Mutating a nanobody against an Aerococcus DUF2922 protein

Our target is a DUF2922 domain-containing protein from Aerococcus, or possibly one domain of it: MPEITQNLELNFKNSLGKSTRITVAKPRLDVSAEEAQTAIEAIAGADAFVTPEGTLVYDQAVSARYVTRQVDELYVAGEADAQA

Our starting binder is a nanobody of 126 residues: EVQLVESGGGLVQPGGSLRLSCAASGRTSSINRMAWYRQAPGKGRELVAGITSNGRTSYADSVKGRFTISRDNAKNTLYLQMNSLRPEDTAVYYCVAVSLTPLGPGSNVYDLDFYWGQGTLVTVSS

A model of the two together, with the target as the first chain:
Amino acid sequence: MPEITQNLELNFKNSLGKSTRITVAKPRLDVSAEEAQTAIEAIAGADAFVTPEGTLVYDQAVSARYVTRQVDELYVAGEADAQA
Amino acid sequence: EVQLVESGGGLVQPGGSLRLSCAASGRTSSINRMAWYRQAPGKGRELVAGITSNGRTSYADSVKGRFTISRDNAKNTLYLQMNSLRPEDTAVYYCVAVSLTPLGPGSNVYDLDFYWGQGTLVTVSS
């Protein structure tokens, strides 16, 4: 069986215009667009995420999305012998 | 671990006003943002207004200038002042709280929790 995992990604720009990300591991799988907006706006522009150099890490909200990762193992050393 | 209870709904004529309240209890210090959602009969839920723990507000375009969200931190209570109500504002209004907690210091991996109230019905009809 392929391994499938799903994360919710909250994507931002920092105050220097560079991309940053928060990952929600094991998210609810039915988060609505409105709920996702509420979550990402909870962080965007918050001064709690300032670096010592004064950069706001999660300054501007960009997107919230589910990301699905699927792993199909074609070969695993040692496990084929153990799976008899 | 966070409980939300809405009140203040009712029947009101077009052009009227209502003030909704949402009392929060439990582990309220973990809440990053609170919001009001609404769901009209036969429709999906829509975000109406939100407020962060430090007081930053946002509004859906359909309610800007008519609705005001506010929060009383001493009472752990969220408010929605609804003025100039229209029939299309008829809906069940829900209070929602969101908590984003990092899994460790400096981590960019978080737990996300949503807490919903039971809803309070607002009917705008002549």

The site has a helical stretch, from target Glu34 to Ile43, and a strand, from Arg21 to Val24. The nanobody meets the helix with its framework, CDR1 and CDR3, while CDR3 also pairs with the strand, backbone to backbone. Numbering runs sequentially along each chain and follows no antibody scheme. All structures and outcomes here are computed predictions, untested by experiment.

Round one is N108W+Y110L, in CDR3. Binder Asn108 hydrogen-bonds to the backbone of target Arg21 and Thr23, while Tyr110 rests on target Ile22 and pairs with the backbone of Thr23 and Ala25. The variant complex is predicted to hold together far less tightly than the starting one. No reliable pose emerges, and this pair alone cannot tell us which mutation is responsible.

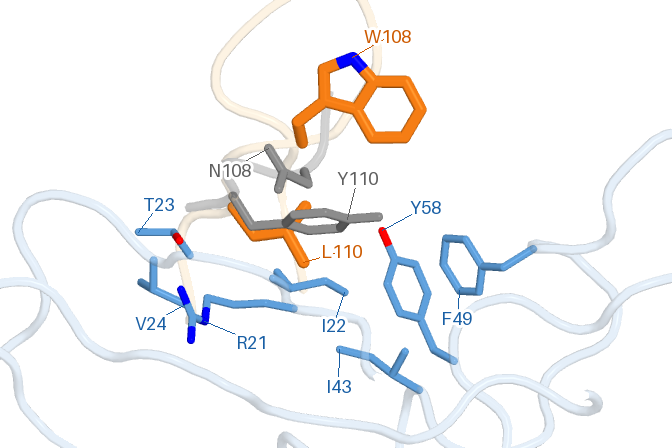
N108W+Y110L near target Arg21, Ile22 and Thr23, with old side chains gray, new ones orange and target residues blue. The close-ups each come from a single predicted structure, whose polar contacts are dashed; the text goes by what most predictions agree on, which may be fewer bonds.

Round two is R33N+S58G. In CDR1, Arg33 lies against target Thr38, Glu41 and Ala42 and forms a salt bridge with Glu41, which Ser58 of CDR2 just grazes. The binder bearing both mutations underperforms the start in the prediction. Asn33 still reaches Ala42 and bonds to the Thr38 backbone, but Gly58 makes no lasting contact. Losing the salt bridge is a plausible cause, though the two changes are not separated.

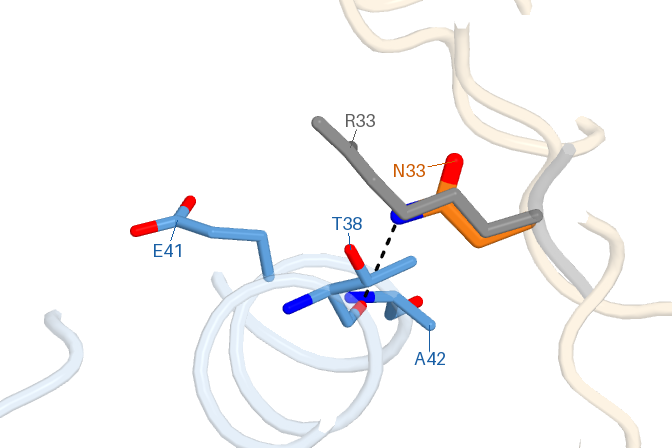
R33N beside target Thr38, Glu41 and Ala42.

Round three takes N108W alone, replacing the asparagine that bonds to target Arg21 and Thr23. This binder is expected to engage the target far less tightly than the start does. Its placement is uncertain, but we learn that this mutation is damaging by itself, perhaps because a bulky indole fits poorly where the two backbones meet.

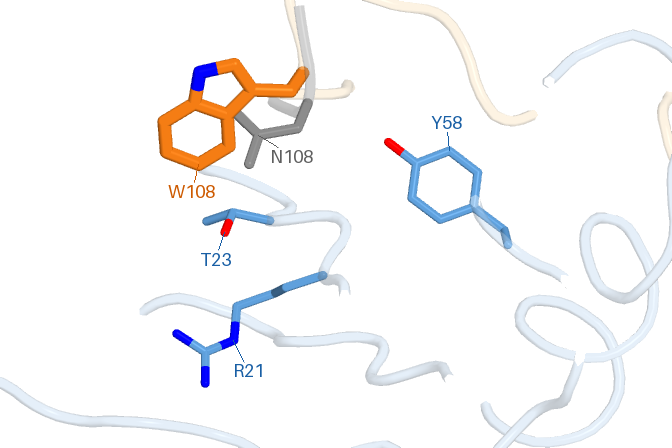
N108W with target Arg21, Thr23 and Tyr58.

Round four is V109Y+F114L, both in CDR3. Val109 brushes target Thr23 and Ala25, and Phe114 sits against target Val31, Glu35 and Ala39. Basically, the pair pushes predicted binding downward from the start. We have no dependable structure to read. Leucine may fill less of the space that the ring occupied, or tyrosine may crowd the strand.

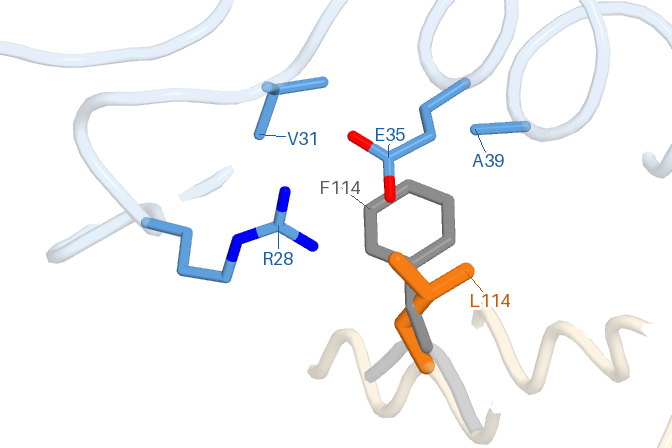
F114L, laid onto the earlier design's pose, near target Val31, Glu35 and Ala39.

Round five, V109Y+Y110Q, changes the valine skimming target Thr23 and Ala25 and the tyrosine covering Ile22. It renders the binder far less potent than the start in computed binding. The model cannot place it with confidence. Altering neighboring side chains may unsettle the segment that pairs with the target strand.

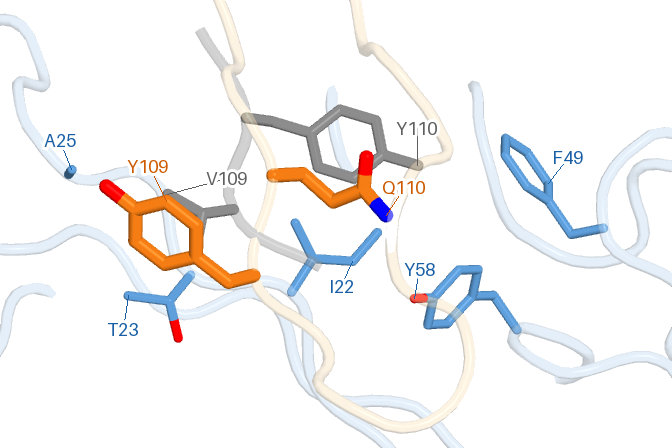
V109Y+Y110Q with target Ile22, Thr23 and Ala25.

Round six is Y110Q alone, putting a polar amide in place of the ring on target Ile22. The modelled complex is less tightly bound than the starting one, and its geometry is unresolved. Glutamine probably covers that hydrophobic side chain poorly. The loss is smaller than in round five, which suggests that V109Y added harm there.

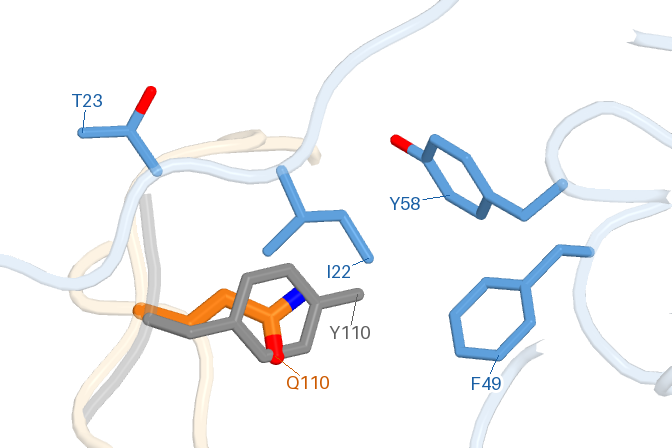
Y110Q near target Ile22, Thr23, Phe49 and Tyr58.

Round seven is Y110L+L112G. Binder Tyr110 covers target Ile22, and Leu112, further along CDR3, nestles against target Val24 and Ala39. The binder bearing this pair is predicted to fall far short of the start. No trustworthy pose comes out. Glycine removes a side chain that spans strand and helix and also loosens the loop, which may compound the loss of the ring.

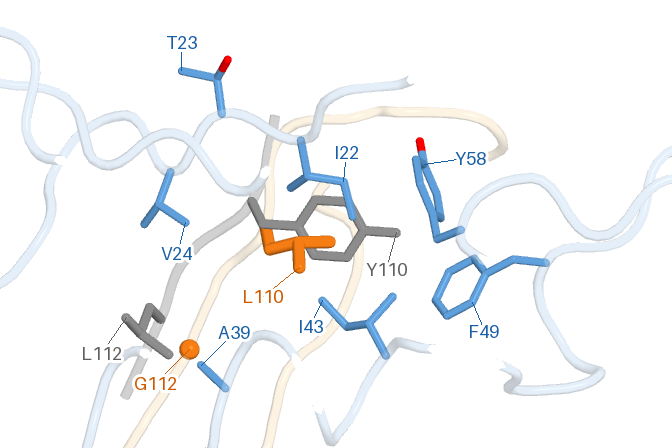
Y110L+L112G among target Ile22, Val24, Ala39 and Phe49.

Round eight is Y110F, which removes only the hydroxyl from the ring on target Ile22. This binder is predicted to engage the target more tightly than the start does. Phe110 keeps the Ile22 contact and the backbone pairing, and now also meets target Phe49. Elsewhere, framework Leu47 gains a backbone hydrogen bond to target Glu34. The patch seems to prefer a fully nonpolar ring. We carry Y110F forward as the best design so far.

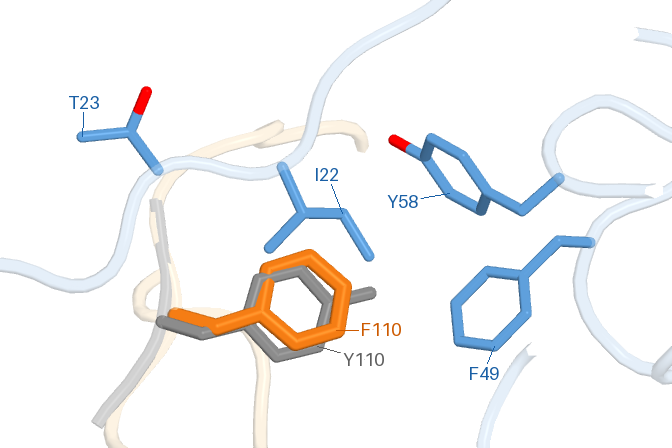
Y110F near target Ile22, Thr23, Phe49 and Tyr58.

Round nine adds S58R+V109A. Both old residues make only glancing contact, Ser58 with target Glu41 and Val109 with target Thr23 and Ala25. The pair pushes computed binding far below the best design so far, leaving no credible pose. Arginine near a glutamate sounds attractive, but binder Arg33 already pairs with Glu41, so another might crowd it. Alanine could also weaken the paired strand.

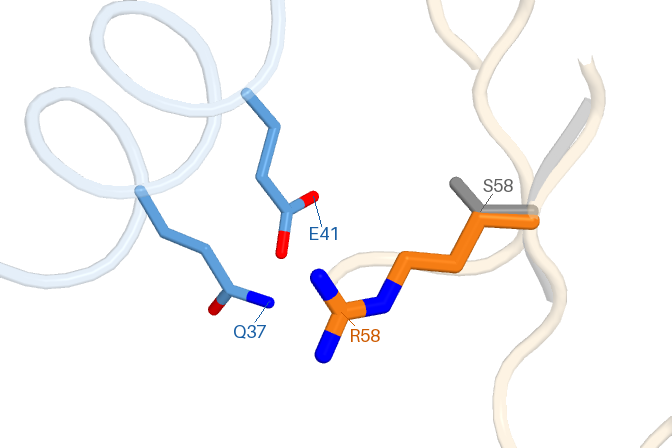
S58R, laid onto the earlier design's pose, beside target Gln37 and Glu41.

Round ten is V109T, a polar replacement of similar shape for the valine at the edge of target Thr23 and Ala25. In the prediction, it renders the binder less potent than the best design so far. Threonine touches the same residues just as lightly, but the hydrogen bonds from binder Leu47 to target Glu34 and from binder Asn108 to target Arg21 disappear. The cost may therefore be indirect.

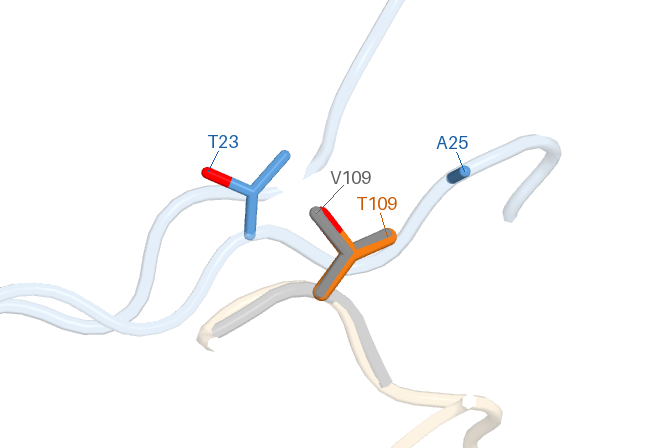
V109T beside target Thr23 and Ala25.

Round eleven is R33L+R56W. Binder Arg33 holds its salt bridge to target Glu41, touches Ala42 and bonds to the Thr38 backbone. Arg56, in CDR2, bonds to the backbone of target Ala44. This complex is expected to be looser than that of the best design so far. Leu33 still touches Thr38 and Ala42, but Trp56 finds no stable partner. Binder Leu100 also loses target Leu10 and Ala39, and the Leu47 bond goes. Hydrophobic bulk apparently cannot replace the arginines' polar interactions, though we cannot divide the blame.

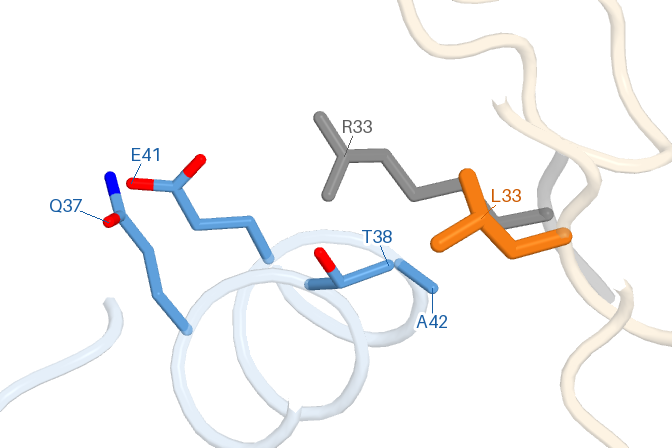
R33L with target Gln37, Thr38, Glu41 and Ala42.

Round twelve, R33N+N108I, replaces both the arginine paired with target Glu41 and the asparagine bonded to target Arg21 and Thr23. As modelled, this binder greatly underperforms the best design so far, and its position is unclear. Removing polar side chains at the helix and the strand together may weaken both parts of the grip.

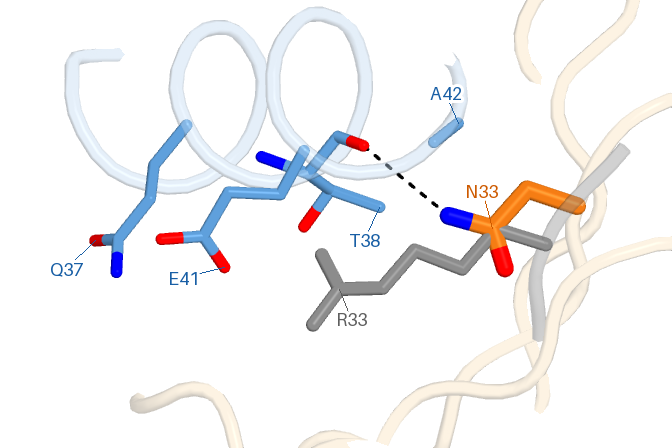
R33N with target Gln37, Thr38, Glu41 and Ala42.

Round thirteen is F114K, at the ring lying against target Val31 and Glu35. The variant is predicted to engage the target far less tightly than the best design so far. Lysine could in principle pair with Glu35, but no convincing pose supports that. More likely, this spot needs a broad nonpolar surface against the valine and the glutamate's carbon chain.

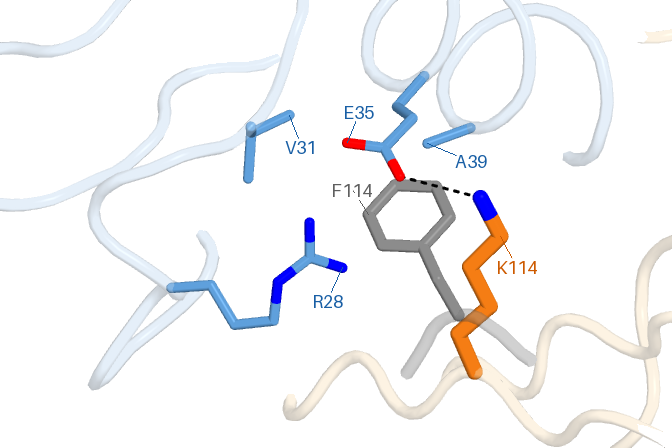
F114K near target Arg28, Val31, Glu35 and Ala39.

Round fourteen is T52S+V109T. Thr52, in CDR2, scarcely reaches target Glu41, and Val109 skims target Thr23 and Ala25. Together they push predicted binding upward from the best design so far. Ser52 now hydrogen-bonds to the Glu41 backbone, binder Ser58 gains a bond to Glu41, and Thr109 settles against Ala25. The bonds lost in round ten are lost here too. Since V109T alone was a setback, T52S appears to make the difference, perhaps because dropping a methyl lets CDR2 approach the helix. We do not know how T52S would fare alone. Both mutations are carried forward.

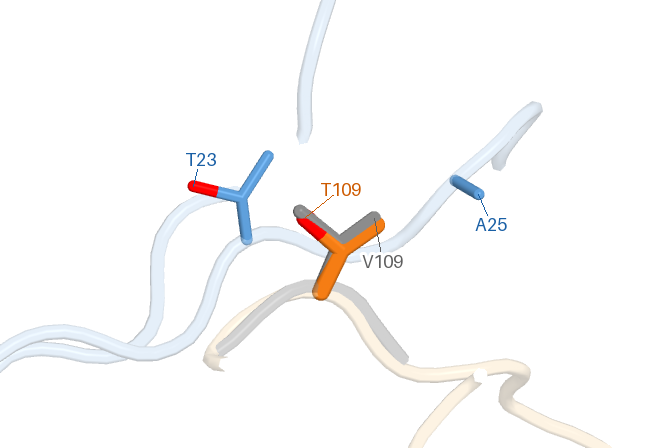
V109T with target Thr23 and Ala25.

Round fifteen is L100F, in CDR3, where leucine fits against target Leu10, Ala39 and Ile43. It renders the binder less potent in computed binding than the best design so far. Yet Phe100 keeps those partners and adds target Ala42, while binder Phe114 picks up Ala39. The contacts do not explain the loss, though the larger ring might strain the fit.

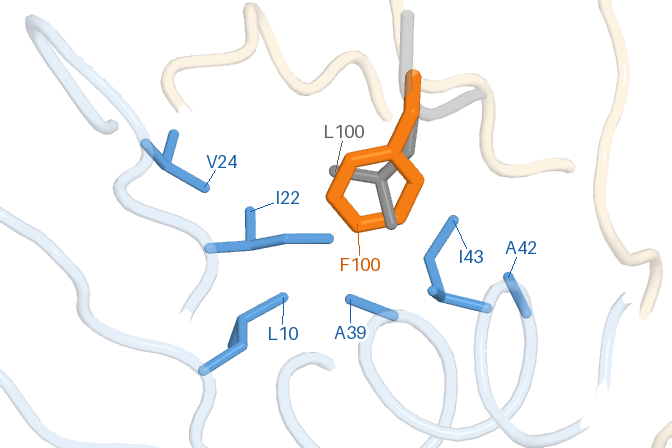
L100F among target Leu10, Ala39, Ala42 and Ile43.

Round sixteen is N32A, shortening a CDR1 residue that leans on target Ala42. The complex is predicted to be less tightly bound than that of the best design so far. Ala32 hardly reaches Ala42, so the asparagine probably supplies useful packing despite being polar.

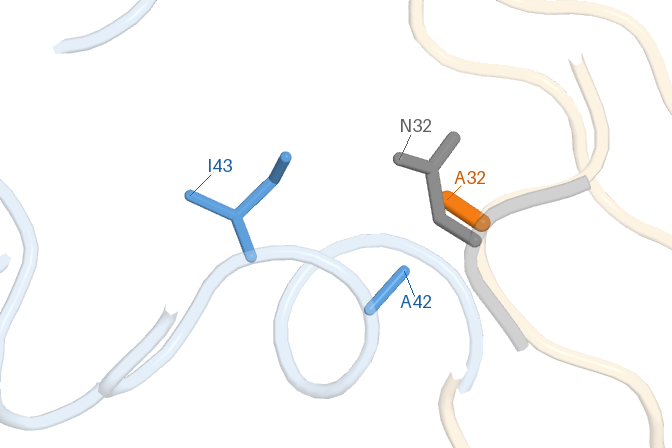
N32A beside target Ala42 and Ile43.

The best design overall carries T52S+V109T+Y110F. It is predicted to be far better than the start, with moderate confidence in its interface. Here is its sequence: EVQLVESGGGLVQPGGSLRLSCAASGRTSSINRMAWYRQAPGKGRELVAGISSNGRTSYADSVKGRFTISRDNAKNTLYLQMNSLRPEDTAVYYCVAVSLTPLGPGSNTFDLDFYWGQGTLVTVSS

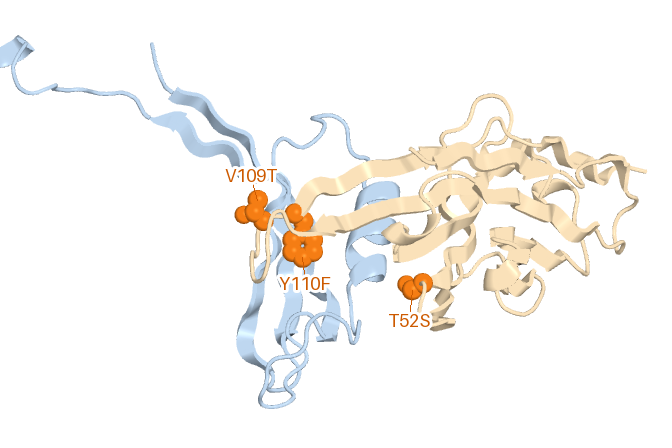
The whole final complex, with the target pale blue, the binder pale orange and the side chains of T52S+V109T+Y110F as orange spheres.

So what does this target want from a binder? Along its strand, the predictions favor backbone pairing through binder Asn108 and Phe110, with that nonpolar ring against target Ile22 and Phe49. They favor leucine at binder position 100 and phenylalanine at 114, and probably Leu112, which was changed only in a pair. On the helix, they favor Asn32 against target Ala42 and a polar network around target Glu41, made by binder Arg33, Ser52 and Ser58. Thr109 is favored only alongside Ser52. Binder Tyr37, Leu47, Val98 and Trp116 also line the helix but were never varied.

The predictions disfavor bulky hydrophobic residues at binder position 108, glutamine at 110, lysine at 114, phenylalanine at 100 and alanine at 32, as well as the combinations that give up Arg33 or Arg56. What they reward here are small adjustments, a hydroxyl or a methyl at a time, that preserve the strand pairing, the hydrophobic packing and the salt bridge.